The target is a G/U mismatch-specific uracil-DNA glycosylase from Methylobacillus, an enzyme of the kind that removes uracil from DNA; the sequence used here may be only one domain of it. The binder is a minibinder of 75 residues that meets the target with two of its helices. Every structure and every outcome below was computed, not measured, so each statement about binding is a prediction.

Target sequence: MPQQHMLVHSFPPAITPGCRVLILGSMPGKRSLEMQAYYAHPQNLFWPFITHLFNIPPESGYQERLRLLNQQHIGIWDVLKECVRTSSLDGDIEETSIVANDFSALFMQFPHIRHIFFNGSKAEQAFRRHVLKRQIIPAHLHYHKLPSTSPANASIKKEHKLAQWQQIISAIDG

Starting binder sequence: NKGDPRLERLADYYKRIMKRLKRQFNRIIKKLIANEESADFDPALSAKYLAQAREVLRKFKAAQAKYDKYKRMLA

This is the structural model for those sequences.
């Protein structure tokens, strides 16, 4: 089979008005798009980290996990609205196909967000290139990069990743 | 055309407008947040600030479209 180029679309934000923290990936992976759920790959560490850090029952369903995450004042989204890509890896994204999400509109609607945490370097790079350079973004925001929860990024030990992800707890109050 | 001084001046003009609108947007958002967090929270005032921010964003996007147009012509 010839290699397929897929136009993919990211999800709506999972945010409520009380959120003070926004966690951003770059674009959902293949499994997440198939399941229509954030971080759905069984080996992705996002939900294990979140449920551990906030004492969410591990048997909680996806929608309940989102609700409880929002109750902790944490929203999630992705930097990219759409792109063309050939795999689940961020490195296979066709750069000229990228359309970023509208963050100016997001921050108007959710003015209490104070901290942006990038889930991995590709999310941060995409945000700097396609959002900060192109859109009005409020000046009061603080930006942080976290080690990627993706199973494709196995270079850092899980415990070391979790220790860095604990930063989110402090940011909720700041 | 590449290096055309008139196109460069037009691009610079709209870039300056974008910078002014960015500062204005940030001032409005600051006021919105202050009202939302106030003990004397006024929902009508928040609605006013949101409408003002929306209009500034509209003007910014329009200025950006002009800026992009002249930058493409310079390429």
């Amino acid at each position: 089979m010839p290699q397929q180029h897929m136009l993919v679309h990211s999800f709506p934000p999972a945010i409520t008005p009380g959120c003070r923290v926004l966690i951003l990936g770059s674009m959902p992976g293949k499994r997440s798009l198939e399941m229509q759920a954030y971080y759905a790959h069984p080996q992705n560490l996002f939900w294990p980290f979140i449920t551990h850090l906030f004492n969410i029952p591990p048997e909680s369903g996806y929608q309940e996990r989102l609700r409880l995450l929002n109750q902790q004042h944490i929203g999630i989204w992705d930097v990219l609205k759409e792109c063309v890509r050939t795999s689940s890896l961020d490195g296979d994204i066709e750069e000229t196909s990228i359309v970023a999400n509208d963050f100016s509109a997001l921050f108007m609607q959710f003015p209490h967000i104070r901290h942006i945490f990038f889930n991995g370097s590709k999310a941060e790079q995409a945000f700097r290139r396609h959002v900060l350079k192109r859109q009005i973004i409020p000046a009061h925001l603080h930006y942080h990069k976290l080690p990627s929860t993706s199973p494709a990024n196995a270079s850092i030990k899980k415990e070391h990743k979790l220790a860095q992800w604990q930063q989110i707890i402090s940011a909720i109050d700041g | 055309n590449k290096g055309d001084p008139r196109l460069e001046r037009l691009a610079d003009y709209y870039k300056r407008i974008m910078k002014r609108l960015k500062r204005q947007f940030n001032r409005i958002i600051k006021k919105l947040i202050a009202n939302e967090e106030s003990a004397d929270f006024d929902p009508a005032l928040s609605a006013k600030y949101l409408a003002q921010a929306r209009e500034v964003l509209r003007k910014f996007k329009a200025a950006q479209a002009k800026y992009d147009k002249y930058k493409r012509m310079l390429a």

The site is built around a short target helix that carries S104 and M108, with D102 just before it. Loops flank it: P111, H112 and R114 on one side, R134, I136, P138, A139 and H140 on the other. It therefore offers a greasy middle with charged and polar groups around it. In the starting design, binder residues F25, I29, L50, A53, R54 and L57 all lay against the target's M108. F25 and F60 reached I136, and L32 and I33 covered P111. Around them, the binder's E37 paired with R114, K61 with D102, and D68 with R134, while N26 hydrogen-bonded to the backbone of A139.

## F to Y at position 25, F to E at position 60

Both swaps fell on aromatic residues of the binder. F25, on the first helix, lay against the target's M108, I136 and P138; F60, on the second, touched I136. The variant ranked far lower than the starting design, which stayed in place as the best design so far. The model could not place the new side chains reliably, so there are no new contacts to read. A negative charge facing oily I136 is a plausible cause, but the two swaps were not separated.

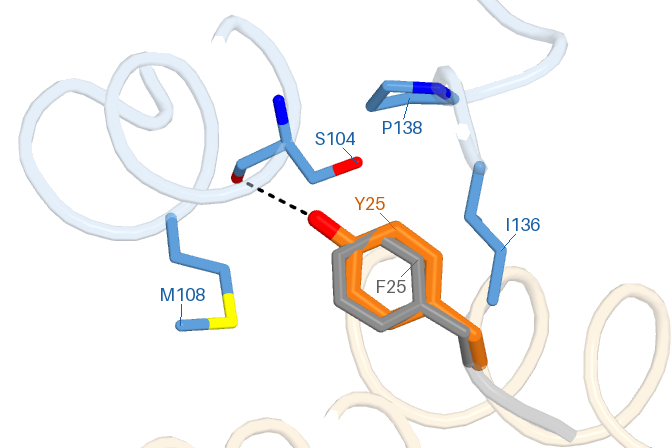
F to Y at position 25, with the old side chain in gray, the new one in orange and the target's S104, M108, I136 and P138 in blue. In every panel, a dashed line is a polar contact in that particular model; a bond that most other predictions lack is treated as absent in the text.

## L to F at position 57

L57 sits on the binder's second helix, where it rested against the target's S104 and M108. The swap to phenylalanine kept the position hydrophobic but made it bulkier and aromatic. On its own, it was predicted to bind far more weakly, and the starting design was kept. No dependable position for F57 came out of the model. The extra bulk may not have fitted this arrangement of the helices, though the contacts cannot confirm that.

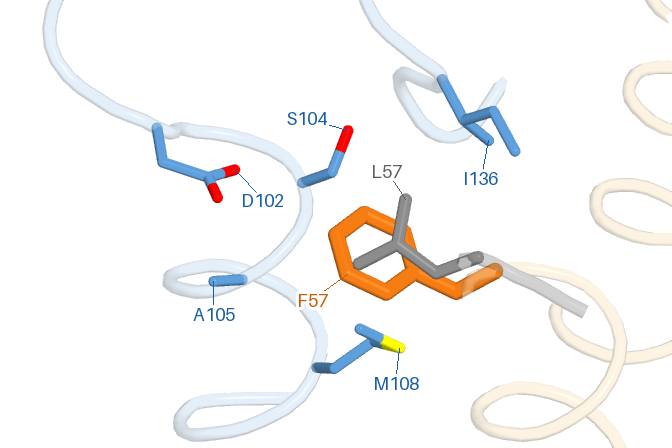
L to F at position 57, with the target's D102, S104, A105, M108 and I136.

## K to L at position 22, F to Y at position 25, D to R at position 68

K22, on the first helix, made only slight contact with the target's I136. F25 lay against M108, I136 and P138, and D68, on the second helix, formed a salt bridge with R134. This variant was predicted to improve binding, and it became the best design so far.

The binder shifted on the target. L22 now covered I136, I137 and P138, while Y25 hydrogen-bonded to the backbone of F107 and kept its contact with M108 and P138. R68 paired with D102 instead of R134. M18 and K19 reached I136 and I29 reached H140, but L32 lost P111, A53 lost M108 and E37 lost its salt bridge with R114. Replacing a charged lysine with an oily leucine beside I136 and I137 probably helped, though the shift and the other swaps prevent a firm assignment.

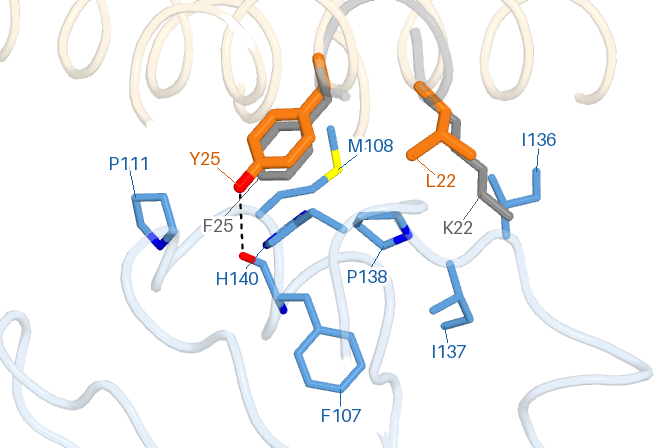
F to Y at position 25 and K to L at position 22, the old binder laid onto the new pose, with the target's F107, M108, P111, I136, I137, P138 and H140.

## Y to W at position 25, L to F at position 57

In the new best design, Y25 held the backbone of F107 and lay against the target's M108 and P138. L57 contacted M108 and Q109. The pair of swaps put larger aromatic rings at both places. The variant ranked higher and was carried forward.

W25 now spread over F107, M108, P111, P138 and H140, and F57 touched A105 as well as M108 and Q109. L22 gained M108, while N26 lost its hydrogen bond to the backbone of A139. The likely reason is the larger hydrophobic area buried around M108. Phenylalanine at position 57 had ranked far lower alone in the starting design, so its value seems to depend on its surroundings; whether W25 or the shifted pose made the difference is not known.

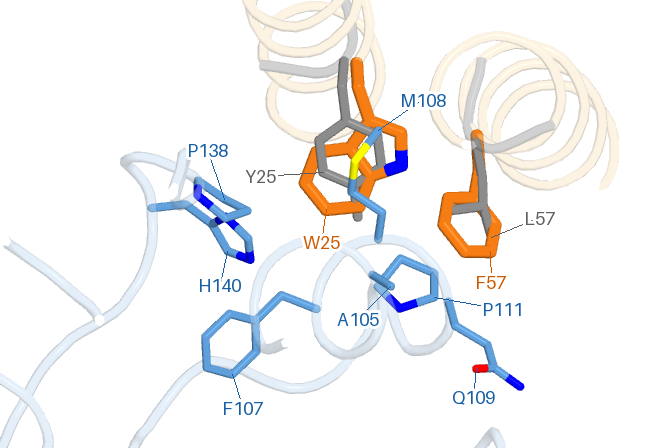
Y to W at position 25 and L to F at position 57, with the target's A105, F107, M108, Q109, P111, P138 and H140.

## L to K at position 50

L50 sits on the binder's second helix and lay against the target's P111 and H112. Lysine replaced it, bringing a long, positively charged side chain. Binding was predicted to be far weaker, so the best design so far did not change. K50 kept no lasting contact with the target. W25 gained a hydrogen bond to the backbone of M108 and K61 paired with D102, but I33 lost both R114 and H140. A charged side chain is probably a poor substitute for leucine against proline, and the new polar contacts apparently did not make up for it.

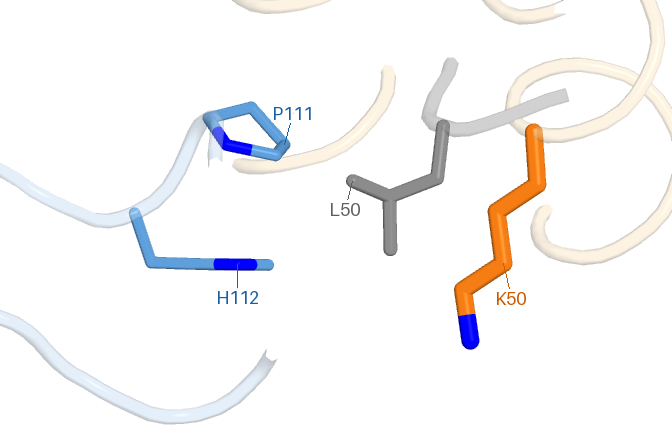
L to K at position 50, with the target's P111 and H112.

## L to E at position 22, L to N at position 50, F to V at position 57

All three residues were hydrophobic. L22 covered the target's M108, I136, I137 and P138; L50 lay against P111 and H112; F57 contacted A105, M108 and Q109. The variant was predicted to impair binding badly and was set aside. The binder settled differently, with E22 touching only I136, and N50 and V57 making no more than glancing contact with the target's helix. Less hydrophobic cover over the site is the likely reason, but the share of each swap is unknown.

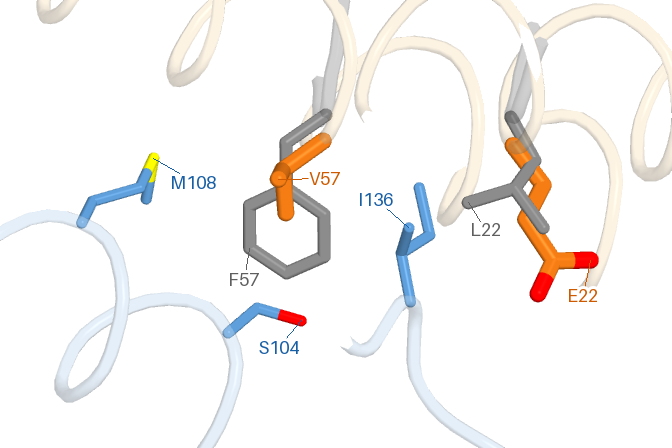
L to E at position 22 and F to V at position 57, the old binder laid onto the new pose, with the target's S104, M108 and I136.

## I to E at position 29, E to D at position 36, R to I at position 68

I29, on the first helix, touched the target's H140. Farther along that helix, E36 formed salt bridges with R20 and R114, and on the second helix R68 paired with D102. With all three swapped, the variant ranked far lower, and the previous best was retained. The model gave no trustworthy placement for any of the new residues. The swaps replaced an oily side chain with a charged one, shortened an acid and took away a positive charge, and nothing here shows which of these mattered.

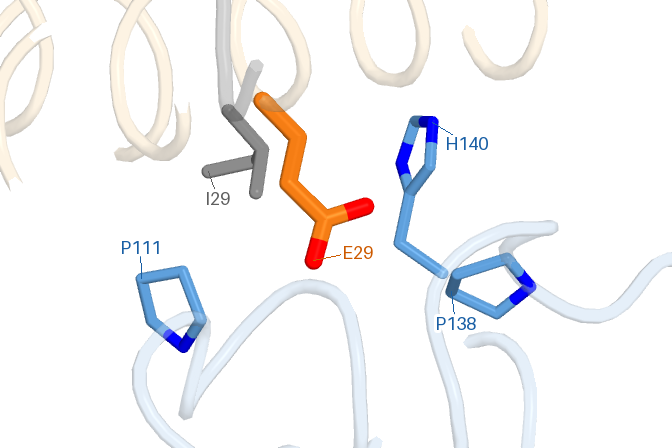
I to E at position 29, with the target's P111, P138 and H140.

## E to A at position 36, Q to H at position 64

E36 bridged the target's R20 and R114, and Q64, on the second helix, hydrogen-bonded to D102. This variant was predicted to bind far more weakly, leaving the best design so far as it was. H64 still hydrogen-bonded to D102, but A36 had no steady contact. The neighboring E37 picked up a salt bridge with R114, though not with R20. That points to the lost charge at position 36 as the likelier cause, without proving it, since both swaps came together.

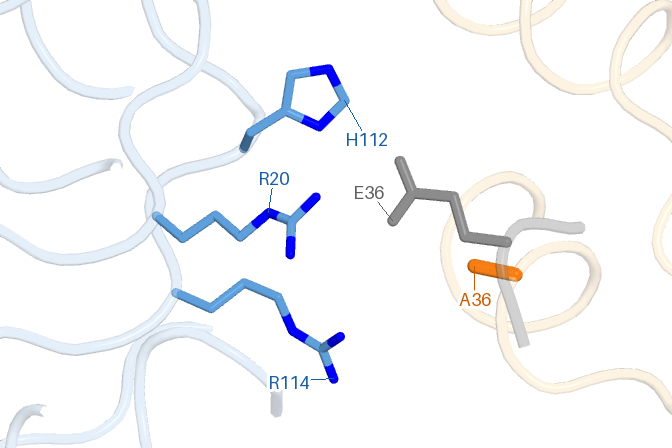
E to A at position 36, with the target's R20, H112 and R114.

## W to H at position 25

W25 was the broadest contact on the first helix, lying against the target's F107, M108, P111, P138 and H140. Histidine is also aromatic, but smaller and more polar. This single swap was predicted to weaken binding greatly, and tryptophan stayed. H25 kept M108 and hydrogen-bonded to its backbone, but its other contacts were gone. Nearby, L22 let go of I137 and P138, and M18 of I136. The lost hydrophobic cover probably outweighed the new hydrogen bond.

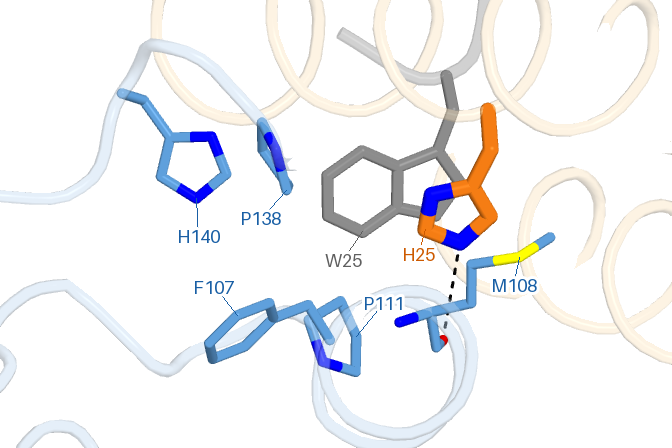
W to H at position 25, with the target's F107, M108, P111, P138 and H140.

## K to R at position 15

K15 lies near the start of the first helix and made only faint contact with the target's I136. Arginine kept the positive charge on a larger side chain. The variant ranked about level with the best design so far, which was not replaced. R15 did rest against I136, yet this brought no predicted gain. The contact seems to count for little at this edge of the interface.

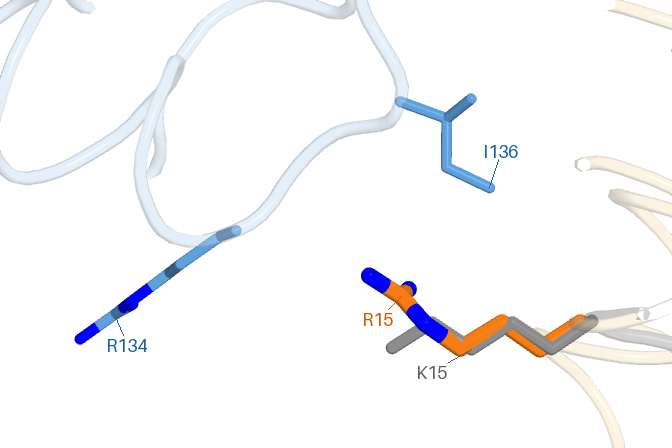
K to R at position 15, with the target's R134 and I136.

## L to H at position 50

L50 still lay against the target's P111 and H112. Histidine gave the position a polar ring in place of an oily side chain. Predicted binding dropped far below that of the best design so far, which went forward unchanged. H50 held no steady contact, and I33 again lost R114 and H140, much as with lysine. Two different polar side chains have now ranked far lower here on their own, which suggests that the position needs a hydrophobic residue.

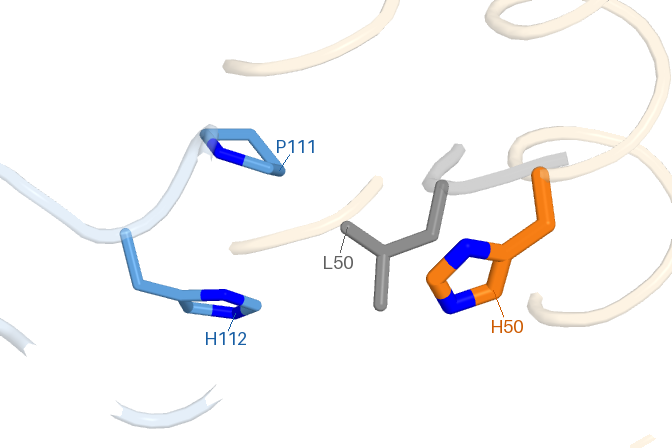
L to H at position 50, with the target's P111 and H112.

## W to L at position 25, F to K at position 57

W25 covered the target's F107, M108, P111, P138 and H140, while F57 lay against A105, M108 and Q109. Together these swaps removed both large aromatic side chains and added a positive charge. The variant ranked far lower and was not kept. Neither new residue could be placed with confidence. Losing so much hydrophobic surface around M108 is a reasonable explanation, but leucine at position 25 was not tested alone.

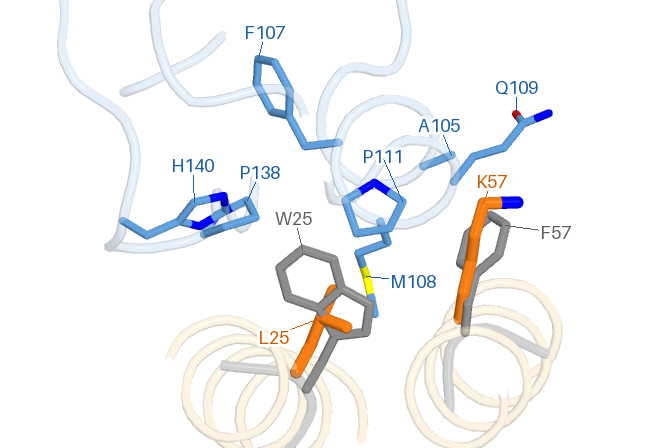
W to L at position 25 and F to K at position 57, the variant laid onto the earlier design's pose, with the target's A105, F107, M108, Q109, P111, P138 and H140.

## K to R at position 19, E to I at position 36, Q to E at position 64

K19 touched the target's I136, E36 bridged R20 and R114, and Q64 hydrogen-bonded to D102. The combination was predicted to impair binding severely, so all three original residues remained. No reliable pose was available for the replacements. Two changes look unfavorable by charge: isoleucine cannot pair with the arginines, and a glutamate at position 64 could face the negative D102. Their separate effects remain unknown.

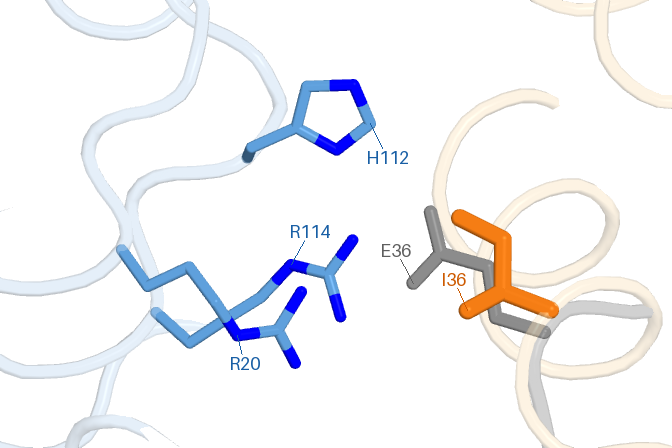
E to I at position 36, the variant laid onto the earlier design's pose, with the target's R20, H112 and R114.

## E to N at position 36, F to L at position 57, F to M at position 60

E36 held the target's R20 and R114. F57 lay against A105, M108 and Q109, and F60, about one turn along the same helix, against S104 and M108. Asparagine removed the charge, while leucine and methionine kept the other two positions hydrophobic but not aromatic. The variant was predicted to bind far more weakly, and the best design so far stood. The model did not settle on a pose for the new side chains. Lost charge pairing and lost aromatic surface are both possible causes.

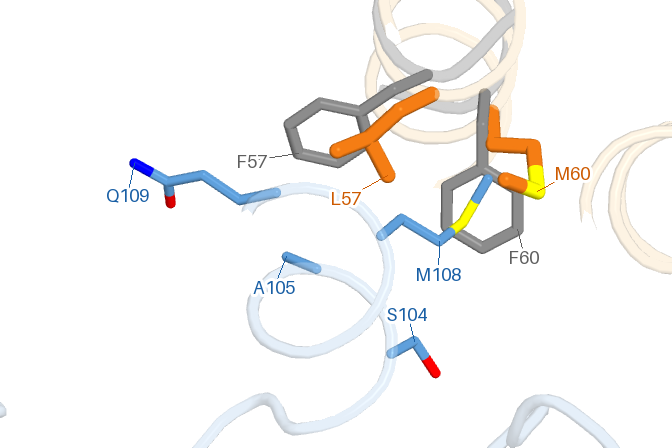
F to L at position 57 and F to M at position 60, the variant laid onto the earlier design's pose, with the target's S104, A105, M108 and Q109.

## F to P at position 57

F57 lay against the target's A105, M108 and Q109 from within the second helix. Proline was the only swap. The variant ranked far lower, and phenylalanine was kept. P57 still touched M108 but lost A105 and Q109. Proline is smaller and usually disrupts a helix when placed inside one, so both effects may have contributed.

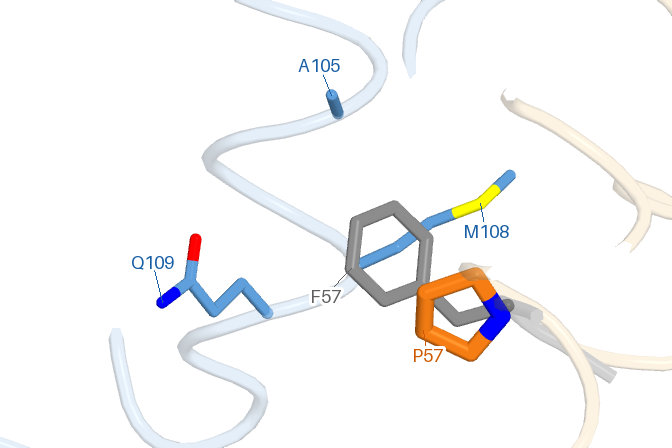
F to P at position 57, with the target's A105, M108 and Q109.

## L to M at position 22

L22, on the first helix, covered the target's M108, I136, I137 and P138. Methionine is also hydrophobic, but longer and more flexible. By itself, this swap was predicted to bind more tightly, and it was carried forward. M22 touched the same target residues as leucine had. The visible difference was at N26, which regained its hydrogen bond to the backbone of A139. That bond may account for the predicted gain, though the contacts at position 22 do not explain it.

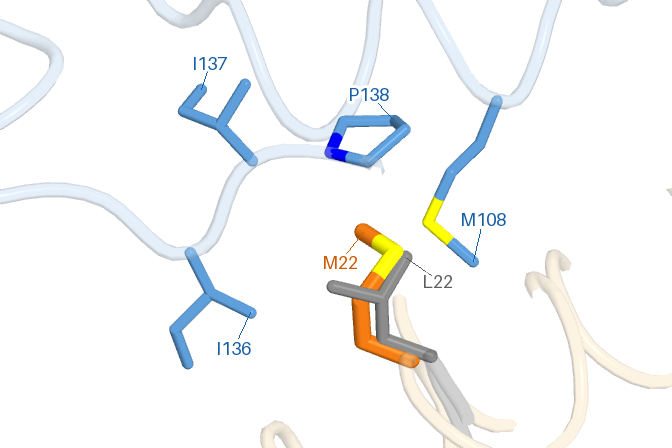
L to M at position 22, with the target's M108, I136, I137 and P138.

## R to T at position 68

R68, near the end of the contacting stretch of the second helix, formed a salt bridge with the target's D102. Threonine is shorter and uncharged. The variant came out nearly even with the best design so far, and arginine was retained. T68 made no steady contact, so the salt bridge was lost at little predicted cost. It appears to be a minor contributor.

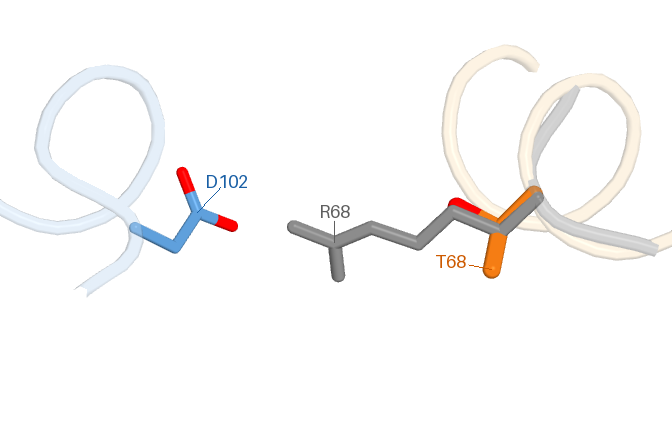
R to T at position 68, with the target's D102.

## The overall best and what this target favors

The best design overall was the one with methionine at position 22. It also carried W25, F57 and R68, and it ranked far higher than the starting design, with a confidently predicted interface.

Final binder sequence: NKGDPRLERLADYYKRIMKRLMRQWNRIIKKLIANEESADFDPALSAKYLAQAREVFRKFKAAQAKYRKYKRMLA

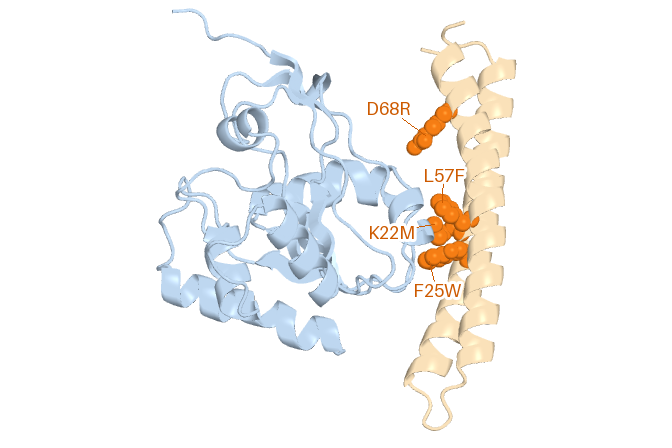
The whole final complex, with the target in pale blue, the binder in pale orange and the side chains that differ from the start as orange spheres.

The predictions favor a binder that covers the target's M108 and the loops beside it with hydrophobic side chains from both helices. Position 25 is central: tryptophan spans F107, M108, P111, P138 and H140, and histidine in its place was predicted to be costly. Position 50 calls for a hydrophobic residue such as leucine against P111 and H112, since lysine and histidine each ranked far lower there alone. Position 22 suits a flexible, oily side chain facing M108, I136, I137 and P138, with methionine predicted to be better than leucine.

Position 57 favors phenylalanine, but only in the right setting. It ranked far lower in the starting design, yet was part of a predicted improvement alongside W25 in the shifted pose. Proline should be avoided there.

At the rim, the predictions lean toward keeping glutamate at position 36, opposite R20 and R114. Every variant that changed it fell far behind, but always with other swaps, so its own weight is uncertain. The same doubt applies to keeping I29, F60 and Q64. Positions 15 and 68 look more permissive: arginine in place of lysine at 15 and threonine in place of arginine at 68 changed little. The predictions therefore favor protecting the hydrophobic center first, keeping polar or charged side chains out of positions 25 and 50, and not counting on a single added contact at the edge to improve the predicted ranking.